# Mutating an antibody Fv against an archaeal Lrp/AsnC domain

The target is an Lrp/AsnC ligand binding domain-containing protein from a DPANN group archaeon, possibly just one domain of it. The site spans helices and loops rich in charged side chains.

Target sequence: MALKAMIIAYVLIIAKSGTEKSVVSELKHYKEIVDAEILYGEYDILAKIKVKEIADLNEFLLSKVRRVDGVEKTSTLISAA

Starting antibody Fv: VH: EVKLHQSGAELVNPGASVKISCKAPGYPFIGHRTEWVKQRPGHGLEWIGEIAPMKRTANYNEKFKDKATFTADTSSNTAYMQLSSLTSDDSAVYYCAKSPFLYWGQGTTVTVSS VL: DIELTQSPSSMYASLGERVTITCKASQDISEYLNWFQQKPGKSPKTLIYHSDSLNDGVPSRFSGSGSGQDYSLIISSLEFEDMGIYYCLQLYSLPYTFGGGTKLELK

Structure prediction before any mutation:
């Protein structure tokens, strides 16, 4: 029995001021979110995402992450290794 | 245990409107979407829609798009659903929940007189 | 719209029994499925989210499993307080939809 390799991505999030904790709270209810943490700097939140296929990543970002109230902008980095 | 607090029961005449409130504590629910659900005996549970006040967007189930209107007051962490042109079919218990449906309100019973 | 079909629609079970309730979706919903309990006259209480994650404050006798179209809620050892109606809810796509419910009664 063979297991397919998972896709790892990192999403940098700009959140509306004052919503950072609530955004992290909601994101952490998704299994695709391995971890999410608040940052100092240009971006407010870093989320690590694990999915089965690239198509799943796009669907998760569009239908779940970007629908979290407070999320203003996302920037996605897909792990090469 | 975190609970959402909904406004009290309503007994209303046909053709009237009613506005139901759903208040959440501040943390962690600042910015969470508020979901609205209708429950009637014999018709099960139906998703009415949701509001995301920070994004200033709402999504309505097609069945309710001409019946329900969502608003919110972010300063008080309160969401509202207005039901218009009430008929006996609108008699139900209405629930709010916070996305992704982990916490529910206590429900608001609306009774439309015949 | 995604249809959720629960089985059984009602059942009787004895204290201490293992209970399994199923929910079948009309399409793959990628584990975006919650289970909640509702007792007569009471608000819903979410037990399981995202197919198998236990909600805060829910006893560990509750568990969930499943993927694709087929999902299960399991109560490992039934207690008196577990009587009520159990529903599944899909959160994969709008409009969100609910199963028809499973009424669980003491034998």
């Amino acid at each position: 029995m063979a297991l397919k390799a998972m896709i790892i991505a990192y999403v940098l999030i700009i959140a509306k001021s004052g919503t950072e904790k609530s955004v992290v709270s909601e994101l952490k209810h998704y299994k695709e979110i391995v971890d999410a943490e608040i940052l100092y700097g240009e971006y407010d939140i870093l989320a690590k995402i694990k999915v089965k296929e690239i198509a799943d990543l796009n669907e998760f970002l569009l239908s779940k992450v970007r629908r979290v109230d407070g999320v203003e902008k996302t920037s996605t980095l897909i792990s090469a290794a | 245990e975190v609970k959402l607090h909904q406004s009290g029961a309503e007994l209303v005449n046909p053709g009237a409107s009613v506005k139901i409130s759903c208040k959440a504590p501040g943390y962690p629910f600042i910015g969470h979407r508020t979901e609205w659900v209708k429950q009637r005996p014999g018709h099960g549970l139906e998703w009415i829609g949701e509001i995301a006040p920070m994004k200033r967007t709402a999504n309505y189930n097609e069945k309710f798009k001409d019946k329900a209107t969502f608003t919110a007051d972010t300063s008080s962490n309160t969401a509202y659903m207005q039901l218009s042109s009430l008929t006996s079919d609108d008699s139900a218990v209405y629930y709010c929940a916070k996305s992704p449906f982990l916490y529910w309100g206590q429900g608001t019973t609306v009774t439309v007189s015949s | 719209d995604i249809e959720l079909t629960q089985s059984p629609s009602s059942m009787y079970a004895s204290l201490g029994e293992r209970v399994t309730i199923t929910c079948k979706a009309s399409q793959d919903i990628s584990e975006y499925l919650n289970w909640f309990q509702q007792k007569p006259g009471k608000s819903p209480k979410t037990l399981i989210y995202h197919s198998d994650s236990l909600n805060d404050g829910v006893p560990s006798r509750f568990s969930g499993s499943g993927s694709g179209q087929d999902y299960s809620l399991i109560i490992s050892s039934l207690e008196f307080e577990d009587m009520g109606i159990y529903y599944c809810l899909q959160l994969y796509s709008l409009p969100y939809t609910f199963g028809g419910g499973t009424k669980l009664e003491l034998k």

All structures and binding effects here are computed, not measured. Numbering runs sequentially along each chain and follows no antibody scheme.

## Trial 1: heavy-chain H32->W + light-chain E31->K

Heavy-chain H32->W + light-chain E31->K — predicted call: far worse than the start, our first running best. In CDR-H1, H32 rests against target S22 and E26, while E31 in CDR-L1 forms a salt bridge with target K31. The variant cannot be placed reliably. Tryptophan may crowd the helix, and lysine may repel target K31.

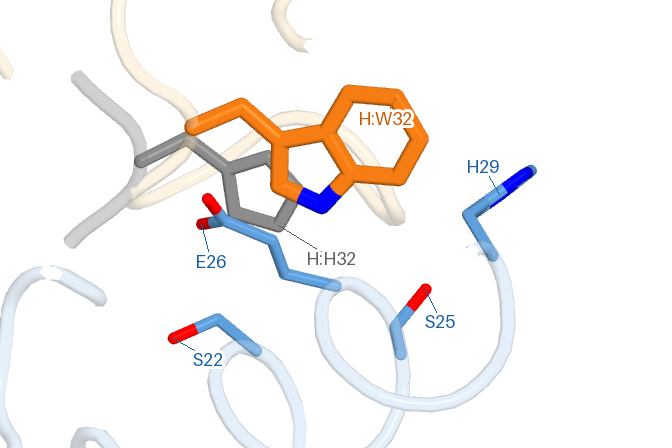
Heavy-chain H32->W, with the old side chain gray, the new one orange, and target S22, S25, E26 and H29 blue. In every panel, a dashed line is a polar contact in that particular model; the discussion ignores those that don't recur across predictions.

## Trial 2: heavy-chain I30->L + light-chain D52->E

If heavy-chain I30->L + light-chain D52->E were made, predicted binding would be severely compromised. The backbone of I30 (CDR-H1) hydrogen-bonds to target S22, and D52 (CDR-L2) pairs with target K31. Both mutations conserve chemistry, and without a trustworthy model of the new complex, the loss is unexplained.

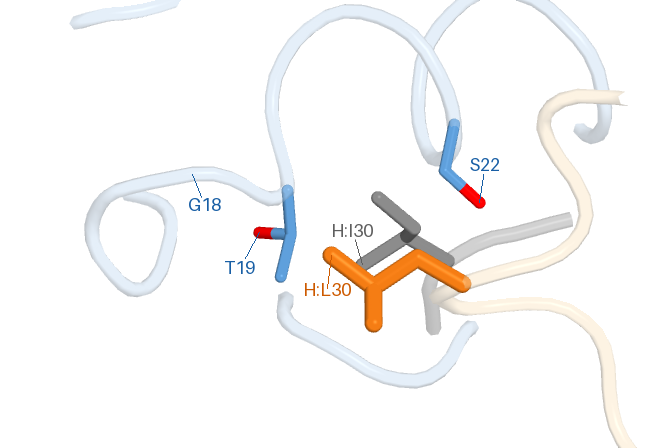
Heavy-chain I30->L beside target G18, T19 and S22.

## Trial 3: heavy-chain S99->H + light-chain Y49->L

In the heavy-chain S99->H + light-chain Y49->L variant, the modelled interaction is greatly weakened. S99 (CDR-H3) hydrogen-bonds to target E26, and framework Y49 lies against target H29. The new contacts are uncertain, but histidine's polar ring may fit poorly, or leucine may not replace tyrosine's flat face.

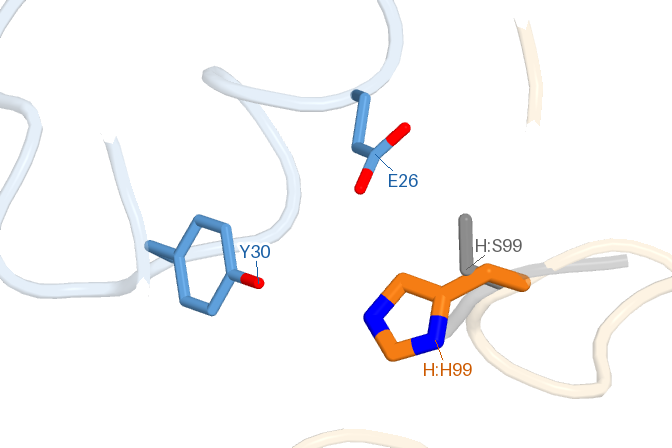
Heavy-chain S99->H with target E26 and Y30.

## Trial 4: heavy-chain P28->F + light-chain Y32->L

After heavy-chain P28->F + light-chain Y32->L, the binder is predicted to hold on far more loosely than the running best. P28 (CDR-H1) only grazes target S22 and S25. Y32 (CDR-L1) packs against target Y30 and K64 and hydrogen-bonds to target E32. No dependable arrangement emerges, possibly because leucine offers neither ring nor hydroxyl.

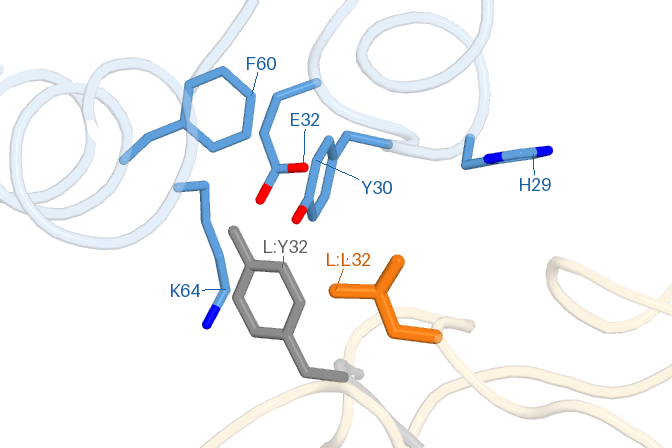
Light-chain Y32->L among target Y30, E32, F60 and K64.

## Trial 5: heavy-chain G31->A + light-chain D52->E

Heavy-chain G31->A + light-chain D52->E — predicted call: far worse. G31 (CDR-H1) brushes target S22 and D69, and the variant's placement is unresolved. Alanine may restrict the loop, or the longer acid may misalign the salt bridge to target K31. D52->E recurs from trial 2, which is suggestive but does not isolate it.

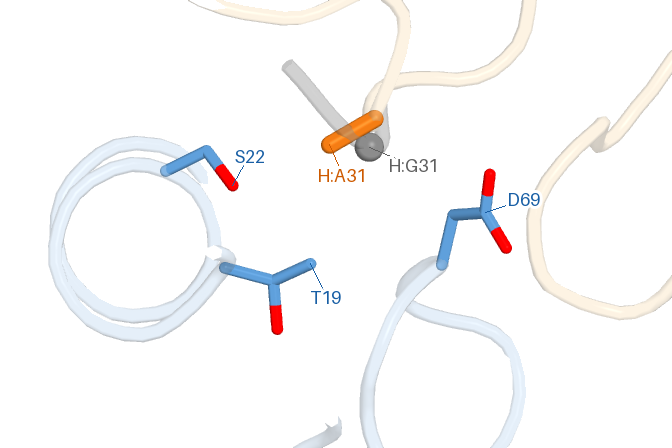
Heavy-chain G31->A near target T19, S22 and D69.

## Trial 6: heavy-chain P28->G + light-chain Y49->T

With heavy-chain P28->G + light-chain Y49->T, binding would be expected to suffer badly. The model settles on no clear complex. Threonine may be too short to cover target H29 as tyrosine does, and glycine could loosen CDR-H1 beside target S22.

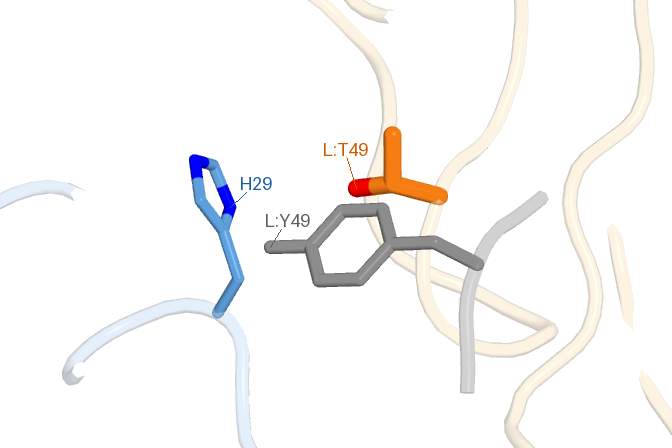
Light-chain Y49->T next to target H29.

## Trial 7: heavy-chain P28->I + light-chain S53->N

In the heavy-chain P28->I + light-chain S53->N variant, the computed interaction is much weaker. P28 is peripheral, and S53 (CDR-L2) scarcely reaches target K31. These faint contacts do not explain the result, and the new ones cannot be assigned.

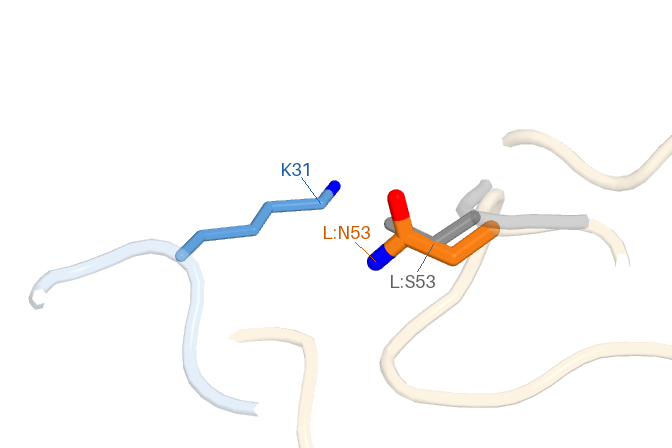
Light-chain S53->N beside target K31.

## Trial 8: heavy-chain P28->L + L102->F

After heavy-chain P28->L + L102->F, the binder is predicted to hold on about as tightly as the running best. L28 makes no lasting contact, and F102 (CDR-H3) leans on target H29 as leucine does, suggesting that either hydrophobic shape serves. Light-chain H50 loses its hydrogen bond to target E32. The start remains the running best.

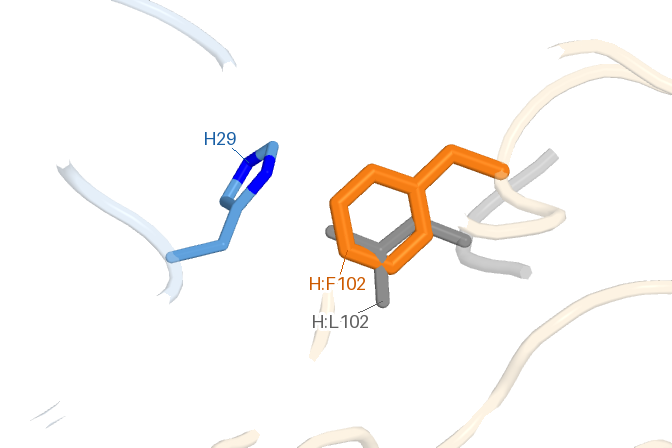
Heavy-chain L102->F with target H29.

## Trial 9: heavy-chain M54->F + light-chain Y32->R

Heavy-chain M54->F + light-chain Y32->R — predicted call: far worse. M54 (CDR-H2) nestles among target K16, T19 and D69, its backbone hydrogen-bonded to that aspartate. Lacking a credible new structure, we can only infer that a rigid ring fits less well there, or that arginine brings unwelcome positive charge near target K64.

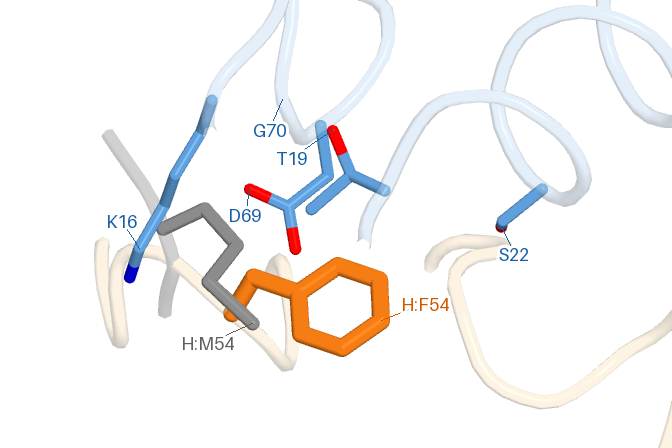
Heavy-chain M54->F among target K16, T19 and D69.

## Trial 10: heavy-chain M54->Q + light-chain S30->K

If heavy-chain M54->Q + light-chain S30->K were made, predicted binding would improve. Glutamine, flexible and similar in length to methionine, keeps the contacts with target K16, T19 and D69. Where S30 (CDR-L1) has no stable partner, lysine forms salt bridges with target D56 and E59. Light-chain Y92 also engages target E59, and the backbone bond to target S22 shifts from heavy-chain I30 to G31. Charge pairing is a plausible cause, though neither mutation is tested alone. Both enter the running best.

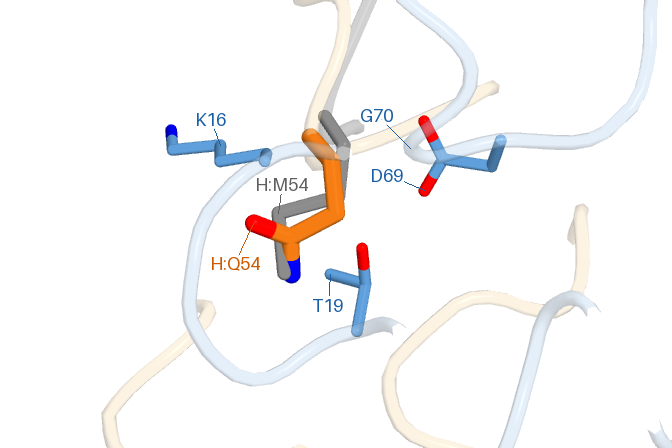
Heavy-chain M54->Q with target K16, T19, D69 and G70.

## Trial 11: heavy-chain P53->A + S99->L

In the heavy-chain P53->A + S99->L variant, the modelled interaction is strengthened. P53 (CDR-H2) rests on target D69, whereas alanine, which has the backbone NH that proline lacks, hydrogen-bonds to it. L99 trades serine's hydrogen bond for packing against target E26 and H29.

Either gain may outweigh the costs: heavy-chain G31 loses its bond to target S22, heavy-chain H32 stops packing against target E26, and heavy-chain R56 nears the similarly charged target K16. Both mutations are carried forward.

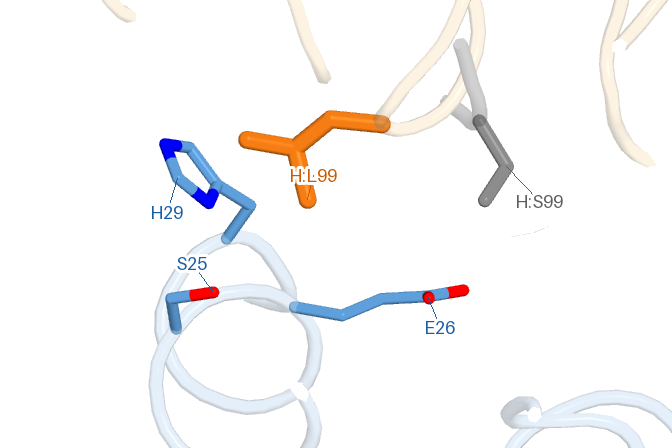
Heavy-chain S99->L beside target S25, E26 and H29.

## Trial 12: light-chain S53->D + L94->F + Y96->G

After light-chain S53->D + L94->F + Y96->G, the binder is expected to hold on more loosely than the running best. D53 gains a salt bridge to target K31, but light-chain E31 loses its own, so the acids may compete. In CDR-L3, L94's glancing contact and Y96's hydrogen bond with target R67 vanish, and glycine may leave a gap. Heavy-chain Q54 gains a hydrogen bond to target K16, while light-chain H50 loses its bond to target E32.

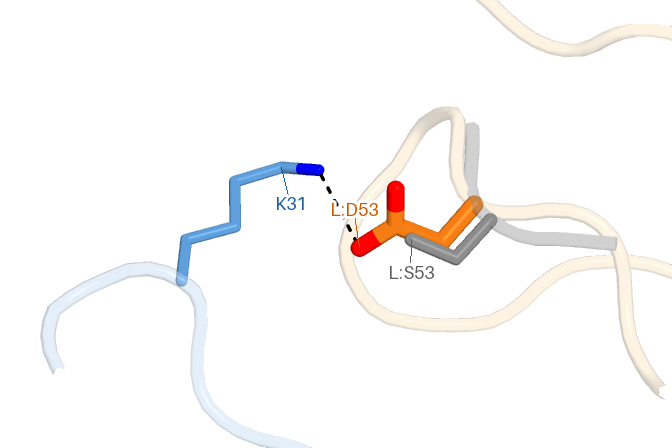
Light-chain S53->D next to target K31.

## Trial 13: heavy-chain P100->L + L102->I + light-chain Y96->L

Heavy-chain P100->L + L102->I + light-chain Y96->L — predicted call: better. P100 (CDR-H3) hardly meets target E26, while leucine settles against target E26 and Y30. I102 stays on target H29, and heavy-chain P28 now meets target K21. L96 gives up the hydrogen bond to target R67, so that bond appears dispensable here. Fuller nonpolar coverage of the helix may explain the gain. All three mutations join the running best.

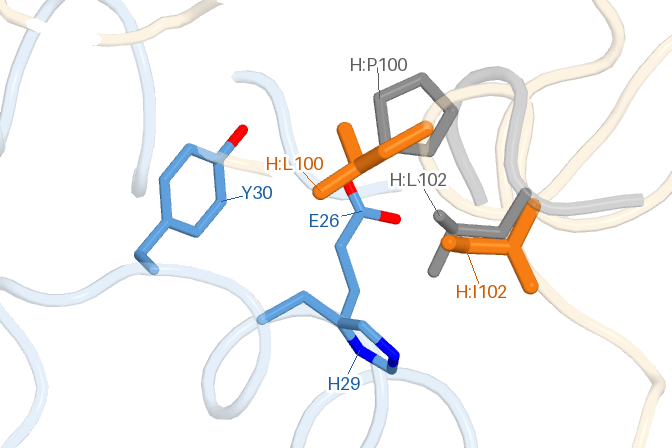
Heavy-chain P100->L + L102->I with target E26, H29 and Y30.

## Trial 14: heavy-chain G31->N + Q54->D

If heavy-chain G31->N + Q54->D were made, predicted binding would be compromised. N31 packs against target S22, but D54 loses glutamine's hold on target T19 and D69 and only skims target K16. Aspartate may be too short, or repelled by target D69. Heavy-chain H32 also exchanges hydrogen bonds to target S22 and S25 for bonding to target E26.

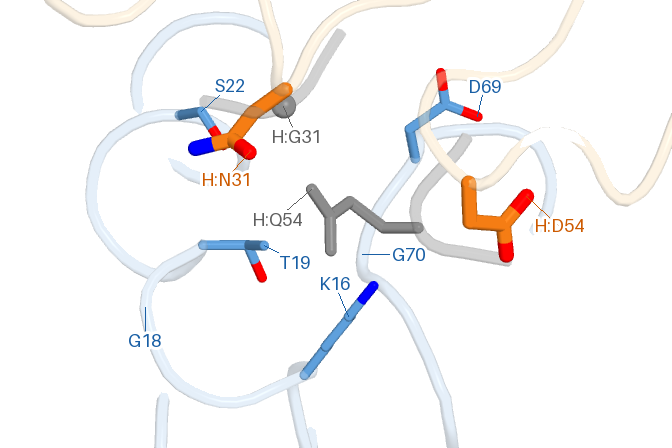
Heavy-chain G31->N + Q54->D near target K16, T19, S22 and D69.

## Trial 15: heavy-chain L99->F + light-chain Y92->L

In the heavy-chain L99->F + light-chain Y92->L variant, the computed interaction is weakened. F99 adds target S25 to leucine's contacts. L92 (CDR-L3) keeps the backbone bond to target K64 but loses tyrosine's packing and hydrogen bond with target E59, and light-chain K30 parts from target D56. Losses at this acidic patch may outweigh the extra packing.

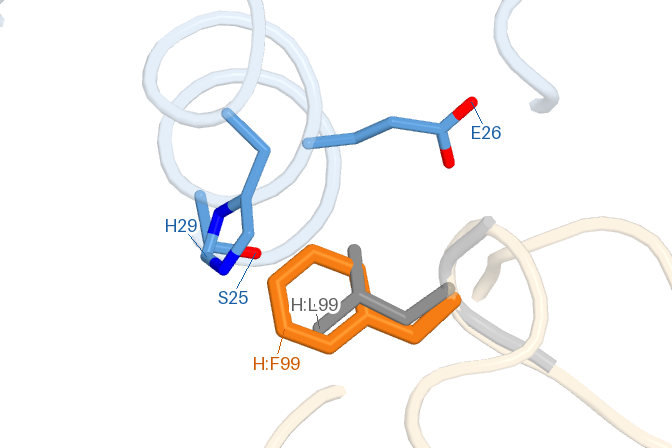
Heavy-chain L99->F beside target S25, E26 and H29.

## Trial 16: heavy-chain Y27->S + H32->E + A52->Y

After heavy-chain Y27->S + H32->E + A52->Y, the binder's predicted grip is looser than the running best's. S27 (CDR-H1) drops faint contacts with target G18 and K21. E32 bonds to target S22 and meets target T19 and D69, but lacks histidine's bond to target S25. Y52 (CDR-H2) retains contact with target D69 and hydrogen-bonds to target R67. The contacts give no clear explanation, although an acid beside target D69 may be costly.

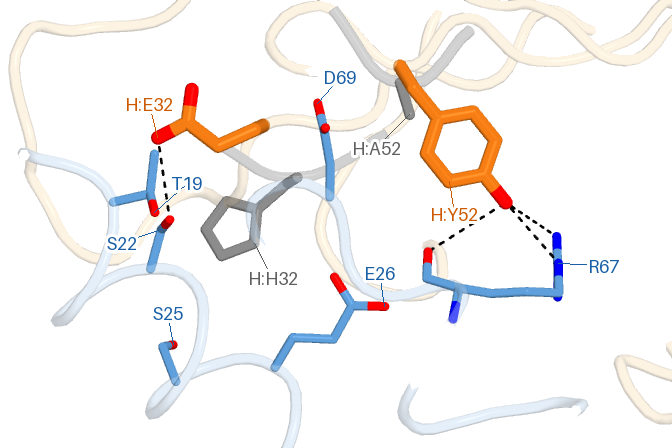
Heavy-chain H32->E + A52->Y among target T19, S22, R67 and D69.

## Trial 17: heavy-chain L99->G + I102->L + light-chain K30->S

Heavy-chain L99->G + I102->L + light-chain K30->S — predicted call: far worse. L102 still touches target H29, but G99 abandons target E26 and H29, and S30 forfeits the salt bridges to target D56 and E59. Lost packing and lost charge pairing may both contribute, in unknown shares.

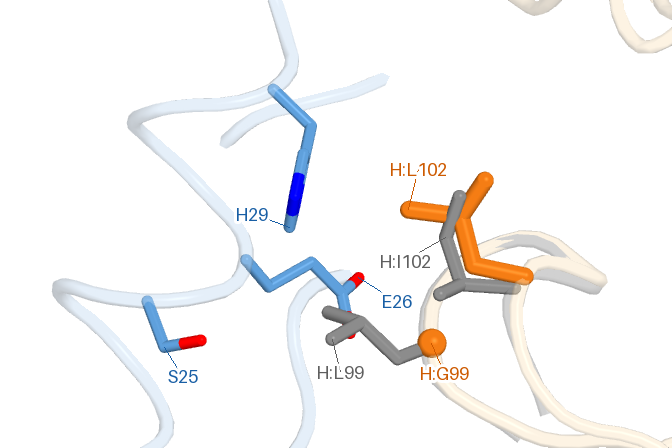
Heavy-chain L99->G + I102->L with target S25, E26 and H29.

## The resulting design

The overall best comes from trial 13 and is predicted to bind far better than the start, with a confidently modelled interface. It carries heavy-chain P53->A + M54->Q + S99->L + P100->L + L102->I and light-chain S30->K + Y96->L.

Final sequence: VH: EVKLHQSGAELVNPGASVKISCKAPGYPFIGHRTEWVKQRPGHGLEWIGEIAAQKRTANYNEKFKDKATFTADTSSNTAYMQLSSLTSDDSAVYYCAKLLFIYWGQGTTVTVSS VL: DIELTQSPSSMYASLGERVTITCKASQDIKEYLNWFQQKPGKSPKTLIYHSDSLNDGVPSRFSGSGSGQDYSLIISSLEFEDMGIYYCLQLYSLPLTFGGGTKLELK

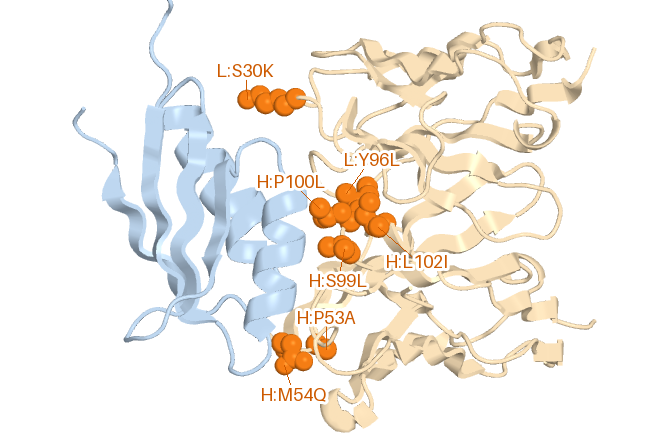
The final complex, with the target pale blue, the binder pale orange and side chains that differ from the start as orange spheres.

## What this target wants from a binder

Because the mutations come in groups, preferences at single positions are inferences. The predictions favor aliphatic side chains at heavy-chain 99, 100 and 102, covering target E26, H29 and Y30. Around target D69, they favor backbone hydrogen bonds from heavy-chain 53 to 55, with alanine at 53 and a flexible, neutral side chain at 54.

They also favor complementary charges: light-chain K30 facing target D56 and E59, light-chain E31 and D52 facing target K31, and heavy-chain R33 and E50 facing target E26 and R67, respectively. Rings appear worth keeping at light-chain Y32, Y49 and Y92 and at heavy-chain H32.

The predictions disfavor designs that put acids beside target D69, add positive charge near target K31 or K64, or reduce heavy-chain 99 or light-chain 96 to glycine. Even the conservative light-chain D52->E appears only in designs predicted to bind far worse.